Interviewer: What surface does this minibinder cover?

Designer: A mostly helical patch, plus the start of the chain, on a co-chaperone protein HscB homolog from Betaproteobacteria. All structures and binding changes here are computed predictions, not lab measurements.

Interviewer: The target sequence is: MPDHFSLFGLEPRFGLDNDLLIRAYRTVQSHVHPDRYAAAGSAEQRAALQWATLANEAYQVLSSPLRRAAYLCEQHGVPLTGESARSVPSDFLALQLEWRQTLEQIRGEHDWQRLEELRGEAVALYQQELRRLESKIDEERDFAAAAEGVHRLMFVEKFIKELETAGDDVRASPAT

The 68-residue starting binder is: SMREFAEWNFKEMKKLDNKEDKRRFLKFILRVLSIYVDPEDAKKVEKLDDSKDIDELEELFEELIEKV

A model of the two together, with the target as the first chain:
Amino acid sequence: MPDHFSLFGLEPRFGLDNDLLIRAYRTVQSHVHPDRYAAAGSAEQRAALQWATLANEAYQVLSSPLRRAAYLCEQHGVPLTGESARSVPSDFLALQLEWRQTLEQIRGEHDWQRLEELRGEAVALYQQELRRLESKIDEERDFAAAAEGVHRLMFVEKFIKELETAGDDVRASPAT
Amino acid sequence: SMREFAEWNFKEMKKLDNKEDKRRFLKFILRVLSIYVDPEDAKKVEKLDDSKDIDELEELFEELIEKV
Repeated sequence: MPDHFSLFGLEPRFGLDNDLLIRAYRTVQSHVHPDRYAAAGSAEQRAALQWATLANEAYQVLSSPLRRAAYLCEQHGVPLTGESARSVPSDFLALQLEWRQTLEQIRGEHDWQRLEELRGEAVALYQQELRRLESKIDEERDFAAAAEGVHRLMFVEKFIKELETAGDDVRASPAT
Repeated sequence: SMREFAEWNFKEMKKLDNKEDKRRFLKFILRVLSIYVDPEDAKKVEKLDDSKDIDELEELFEELIEKV
């Protein structure tokens, strides 16, 4: 089976041109789109669907920086497990407790300004972890360290999503 | 690899029961391969018409697979 990067004629790197990815995806879909094979035999229809499905999966993986990095680690013999979903990296334990307590205070006080400040902090950390991940993968070729970076990115992404949920609740009862 | 994937599909094409099904499926394989070759070679796939027989399509497949 072709890997996700080769399916789109792209080099297997973390840093990629999103516009090139989108154009490559559209090109593949234009050649295998089910509408082209509506009157075709069943073998052609199944094969076209298989190619379209492969392209969709590859696009979903490569369009997400987190999933792209995990994919590259797996290709280099460093598979990622669900361990990050069940445990917090040890160097993030203090941060997790601090962020959780801060978020509880924000919710209790309906302090949307502190929520936005916390969001900014989390987004800044997310961007920093992305830059570190790019260096580990594309420059250093250190996939063990990259896998640790993916785990940290998963933690930060999860917290950003929690902040989005809290934002809905806080806005429903704005601070006075 | 893309080459191995294309060759696997070619083998699946050979398993089909009749020449018309083989011809249609091989045209599909060629259309997919045309994504991964230079525009000059891709035009050979665009020029295919319904008069090309299975042997002619197989020759084009062998030509294109070397360029992927």

Each step is compared with the parent, the best design so far. The first swap is D38S, at a binder loop position with no stable target contact. Would it be a step backward?

Designer: No, the prediction is more like standing still. Serine makes no lasting contact either, and the parent stays.

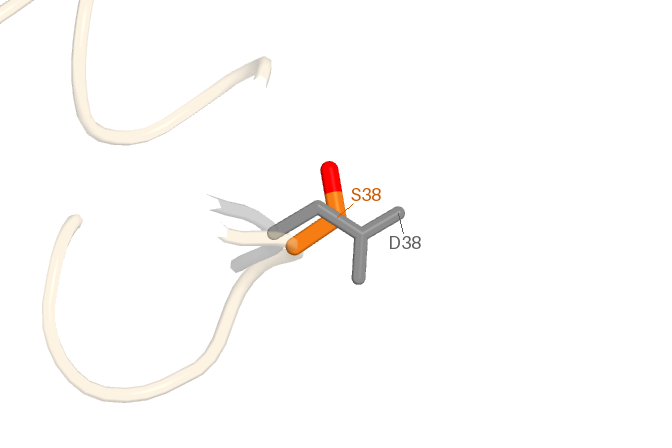
D38S, with no target residue near enough to draw; close-ups show old side chains in gray, new ones in orange and target residues in blue. These views use one predicted model apiece and draw its polar contacts as dashes; the text counts only contacts that most of the models share.

Interviewer: Y36, on the binder's second helix, rests against target L7 and hydrogen-bonds to its backbone. Before I order Y36W, does it hurt binding?

Designer: Yes, predicted binding suffers badly, and the swap is dropped. No reliable bound arrangement emerges. The larger ring may be hard to accommodate in this parent.

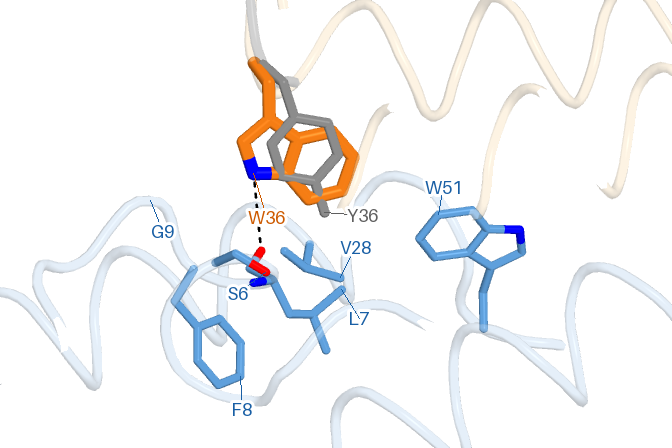
Y36W beside target S6, L7, V28 and W51.

Interviewer: Binder S34, on the same helix, only grazes target H31. Does S34A hurt?

Designer: Yes, it hurts modelled binding, so serine stays. Alanine has no steady partner, and binder F25 loses target A43, while binder S1 and F28 gain contacts with target M1 and E44. These mixed changes don't clearly explain the loss.

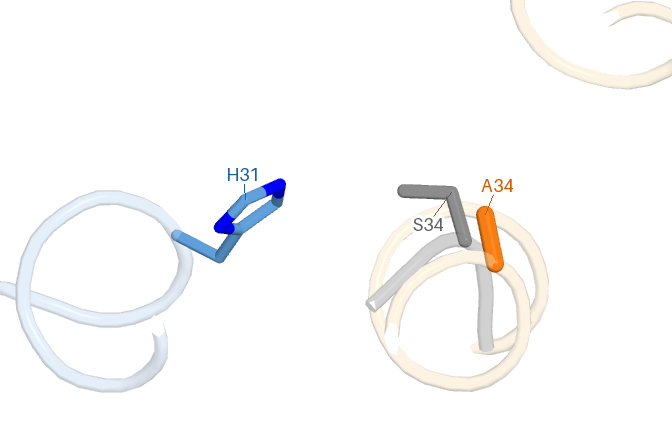
S34A beside target H31.

Interviewer: Binder S1 brushes target M1 and P2, binder R24 brushes target G41 and E44, and Y36 holds target L7. Would S1W/R24Y/Y36W be a step backward?

Designer: Yes, predicted binding worsens sharply, with no dependable placement, so the parent stands. Y36W alone does similar damage, so we can't judge the other swaps.

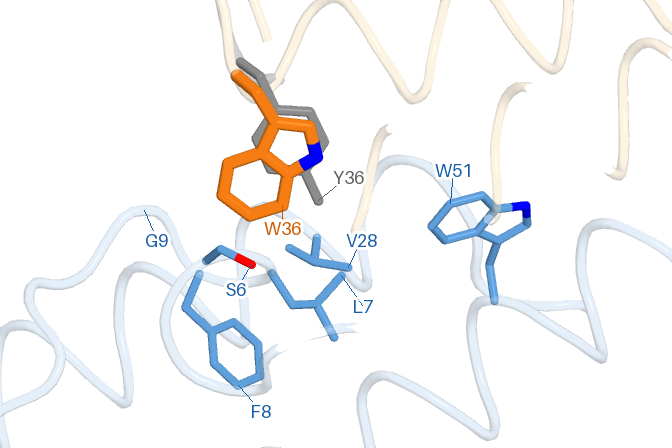
Y36W from this combination, with target S6, L7, V28 and W51.

Interviewer: Next is F5Q/R31K/Y36W. Besides the tyrosine at target L7, it replaces first-helix F5, which covers target M1, P2, W51 and L54, and R31, which hydrogen-bonds to target Y37 and lies against the target's like-charged R36. Before I order it, does binding suffer?

Designer: No, it's predicted to be essentially neutral, and isn't kept. Q5 hydrogen-bonds to target Q50, K31 skims target H31, and W36 keeps the backbone bond while touching target L7 and W51. Tryptophan's effect seems to depend on the surrounding binder residues.

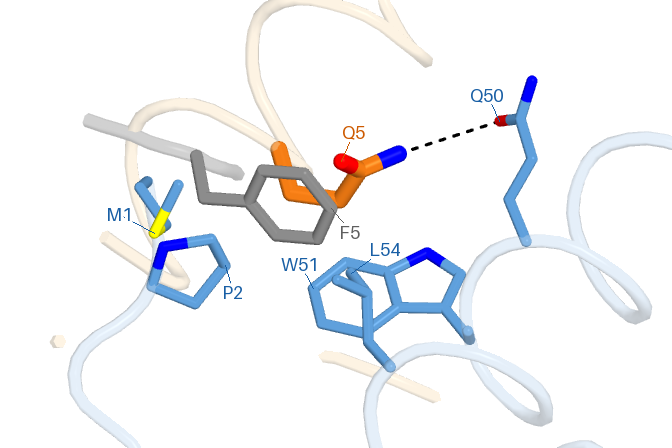
F5Q with target M1, P2, Q50, W51 and L54.

Interviewer: In the binder's first helix, M2 nestles against target P2, L7 and W51, while A6 has no regular partner. Does M2I/A6N hurt?

Designer: No, it helps predicted binding and becomes the parent. I2 keeps those contacts and adds target S6, while N6 lightly touches target W51. Branched, less flexible isoleucine may fit this largely nonpolar patch better, but neither swap is tested alone.

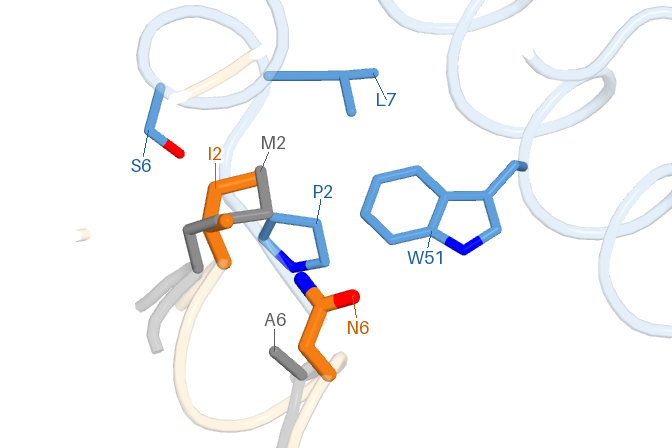
M2I/A6N with target P2, S6, L7 and W51.

Interviewer: Would S1K/I2W be a step backward? It replaces that isoleucine and the serine grazing target M1 and P2.

Designer: Yes, a large one in the prediction, and it's discarded. The binder finds no convincing position. Tryptophan may overfill the space isoleucine occupies, though lysine could contribute.

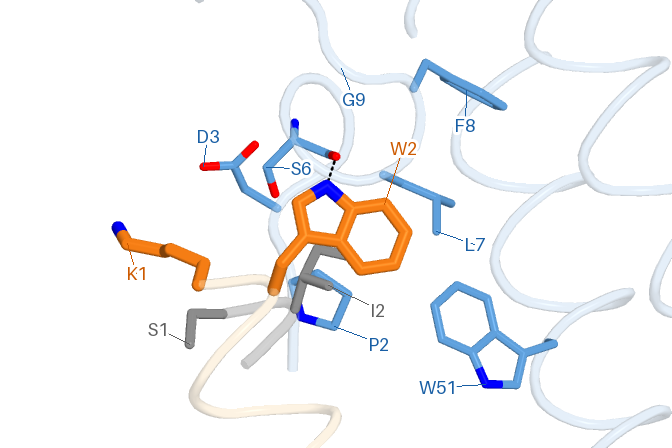
S1K/I2W with target P2, D3, S6, L7 and W51.

Interviewer: Binder F5 now touches target P2, Q50, W51 and L54. Its loop residue L16 meets target A43, and its second-helix F25 covers target A43, E44 and A47. Before I order F5L/L16F/F25L, does it hurt?

Designer: Yes, computed binding suffers greatly, so the parent stays. F16 still meets target A43, but L5 reaches only target P2 and W51, and L25 only A43. A salt bridge from binder R24 to target E44 also disappears. The leucines may cover too little surface, though no swap can be singled out.

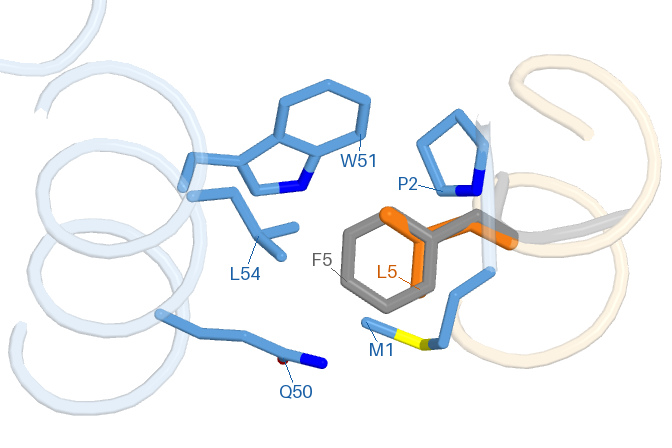
F5L with target M1, P2, Q50, W51 and L54.

Interviewer: Along the binder's second helix, R31 touches target H31 near R36, V32 touches target W51, and I35 touches target V28 and H31. Does R31Y/V32R/I35N hurt?

Designer: Yes, it severely hurts predicted binding and is dropped. There's no trustworthy complex to inspect. Putting charged or polar groups into nonpolar contacts is a plausible cost, since they must shed water to fit.

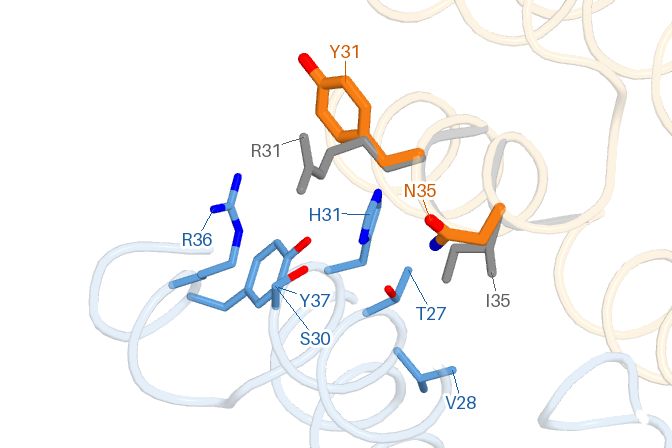
R31Y and I35N overlaid on the parent's pose, near target V28, H31, R36 and Y37.

Interviewer: Binder F28 sits among target V32, Y37, A47, A48 and W51. Would F5I/F28Q/Y36F be a step backward? It also changes the two binder rings that touch target P2 and L7.

Designer: Yes, modelled binding worsens greatly, with no clear docking, and the parent remains. The swaps remove two aromatic rings and the hydroxyl that likely bonds to target L7. Any of those losses could matter.

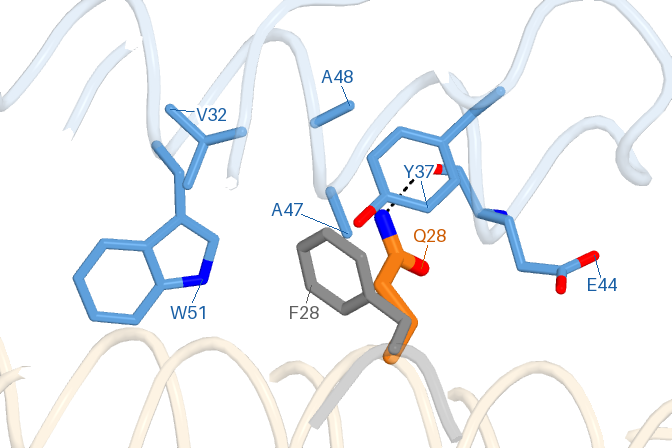
F28Q with target V32, Y37, E44, A47, A48 and W51.

Interviewer: F25A/F28M replaces both binder rings lying over the target's A43, A47 and A48. Before I order it, does it hurt?

Designer: Yes, expected binding suffers heavily, so both rings stay. Again no reliable complex forms. Small alanines probably leave room that broad side chains fill well, though the two swaps aren't separated here.

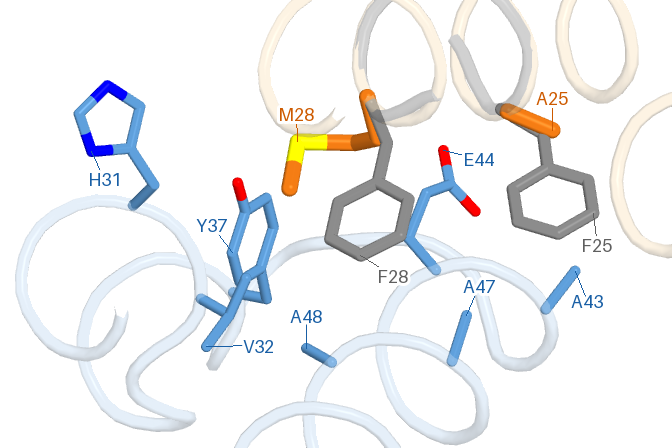
F25A/F28M overlaid on the parent's pose, near target Y37, A43, E44, A47 and A48.

Interviewer: Does F5Q alone hurt, given the ring's contacts with target P2, Q50, W51 and L54?

Designer: No, predicted binding is essentially unchanged, and the parent keeps F5. Glutamine still lies against target P2 and W51 and hydrogen-bonds to Q50. That bond may offset the lost nonpolar contact.

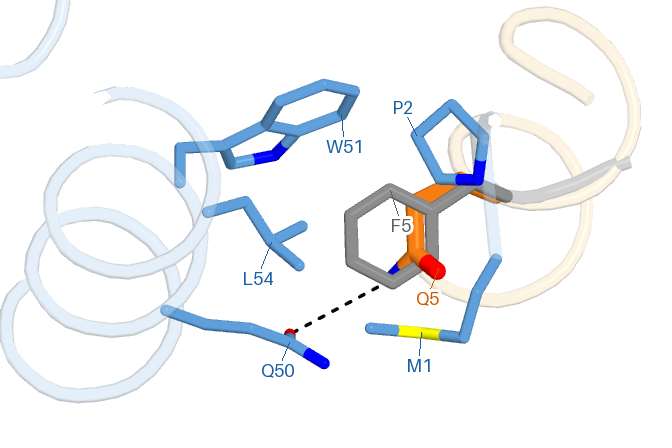
F5Q alone, with target M1, P2, Q50, W51 and L54.

Interviewer: In this parent, Y36 touches target L7 and W51 and bonds to the L7 backbone. Would Y36W be a step backward here?

Designer: No, it's a predicted step forward, and becomes the parent. W36 keeps the same partners, its ring NH being able to donate a hydrogen bond. Binder N6 settles against target W51, and binder R24 and F28 against target E44, while F28 leaves target V32 and W51. Only M2I/A6N distinguishes this from the earlier lone Y36W, so that pair may let the larger ring fit.

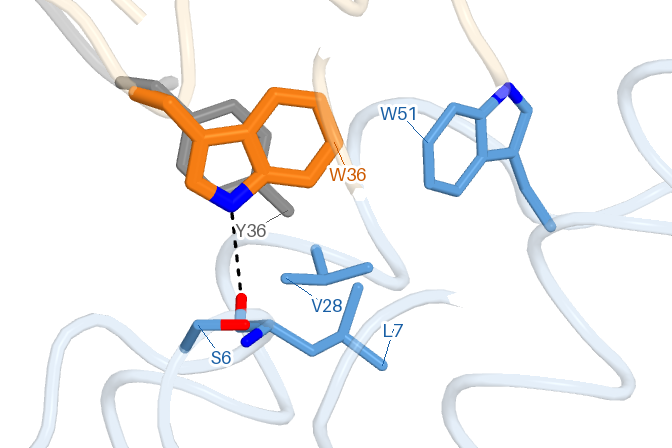
Y36W with target S6, L7, V28 and W51.

Interviewer: Binder R31 now touches target H31 and bonds to its backbone, still near target R36. Binder R23 and V37 have no consistent target contact. Before I order R23I/R31F/V37L, does it hurt?

Designer: No, it actually helps in the prediction, and all three swaps carry forward. F31 lies against target H31 and R36, binder F25 gains a backbone hydrogen bond to target E44, and I23 and L37 stay off the interface. Replacing charge repulsion with ring packing is a plausible reason, but R31F isn't isolated.

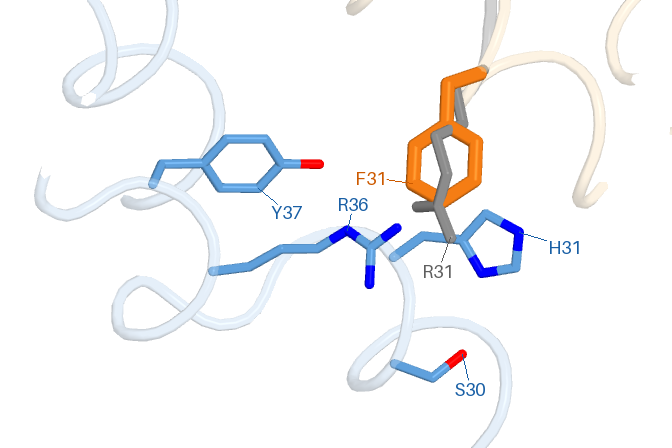
R31F with target S30, H31, R36 and Y37.

Interviewer: R24, on the binder's second helix, leans on target E44 and forms a salt bridge with it. Does R24E hurt?

Designer: Yes, it hurts predicted binding badly, and arginine stays. No credible bound position remains, probably because reversing the charge turns attraction into repulsion.

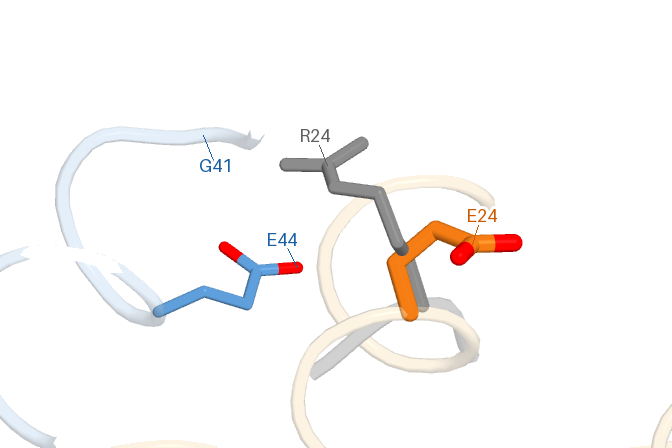
R24E overlaid on the parent's pose, near target G41 and E44.

Interviewer: On the binder's first helix, W8 skims target R46, and N9 skims target R46, A47, Q50 and W51. Would W8Q/N9Y be a step backward?

Designer: No, computed binding stands about still, and the parent is retained. Q8 has no stable contact, while Y9 meets target A47 and W51 and hydrogen-bonds to Q50. However, binder F5, N6 and L16 lose target Q50, W51 and A43 respectively, so gains and losses may cancel.

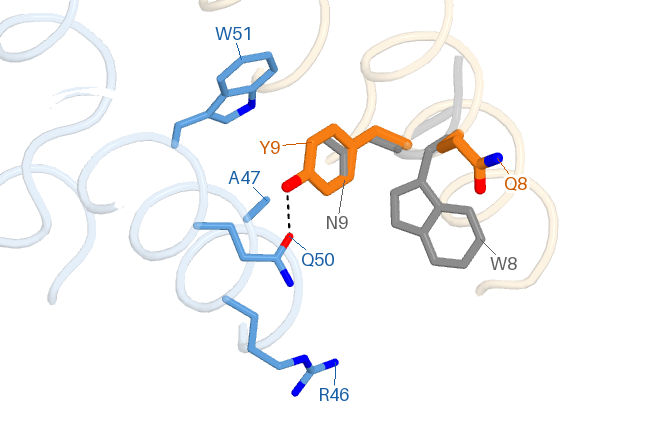
W8Q/N9Y with target R46, A47, Q50 and W51.

Interviewer: Which design comes out best overall?

Designer: The one carrying M2I/A6N/R23I/R31F/Y36W/V37L, predicted to bind far better than the start, with a confidently modelled interface. Its sequence is: SIREFNEWNFKEMKKLDNKEDKIRFLKFILFVLSIWLDPEDAKKVEKLDDSKDIDELEELFEELIEKV

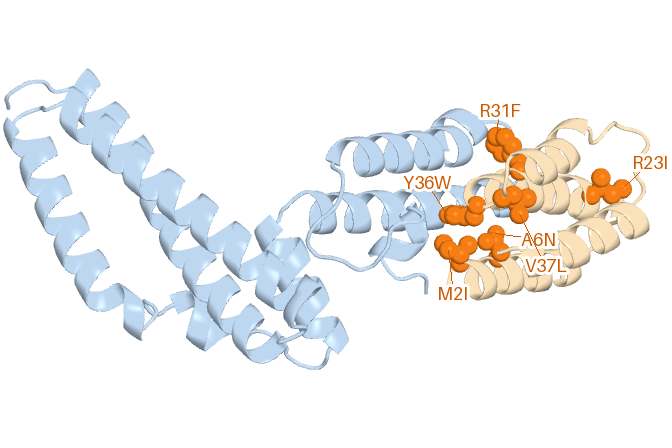
The whole final complex, with the target pale blue, the binder pale orange and side chains that differ from the start as orange spheres.

Interviewer: What does this target want from a binder?

Designer: The predictions favor mostly nonpolar cover around target W51, supplied by binder I2, F5, V32 and W36, with N6 alongside. Position 5 also accepts glutamine. Position 36 suits an aromatic that can hydrogen-bond to the target's L7 backbone, with tryptophan beating tyrosine only once M2I/A6N is present.

Along the binder's second helix, they favor a positive charge at 24 facing target E44, broad rings at 25 and 28 over the target's alanines, and nonpolar I35 against target V28 and H31. An uncharged ring at 31 appears to suit target H31 and R36.

They argue against a negative charge at binder position 24 and against alanine at 34. From combined swaps, and so less certainly, they also disfavor shrinking 25 and 28, putting a bulky ring at 2, and making 32 and 35 polar.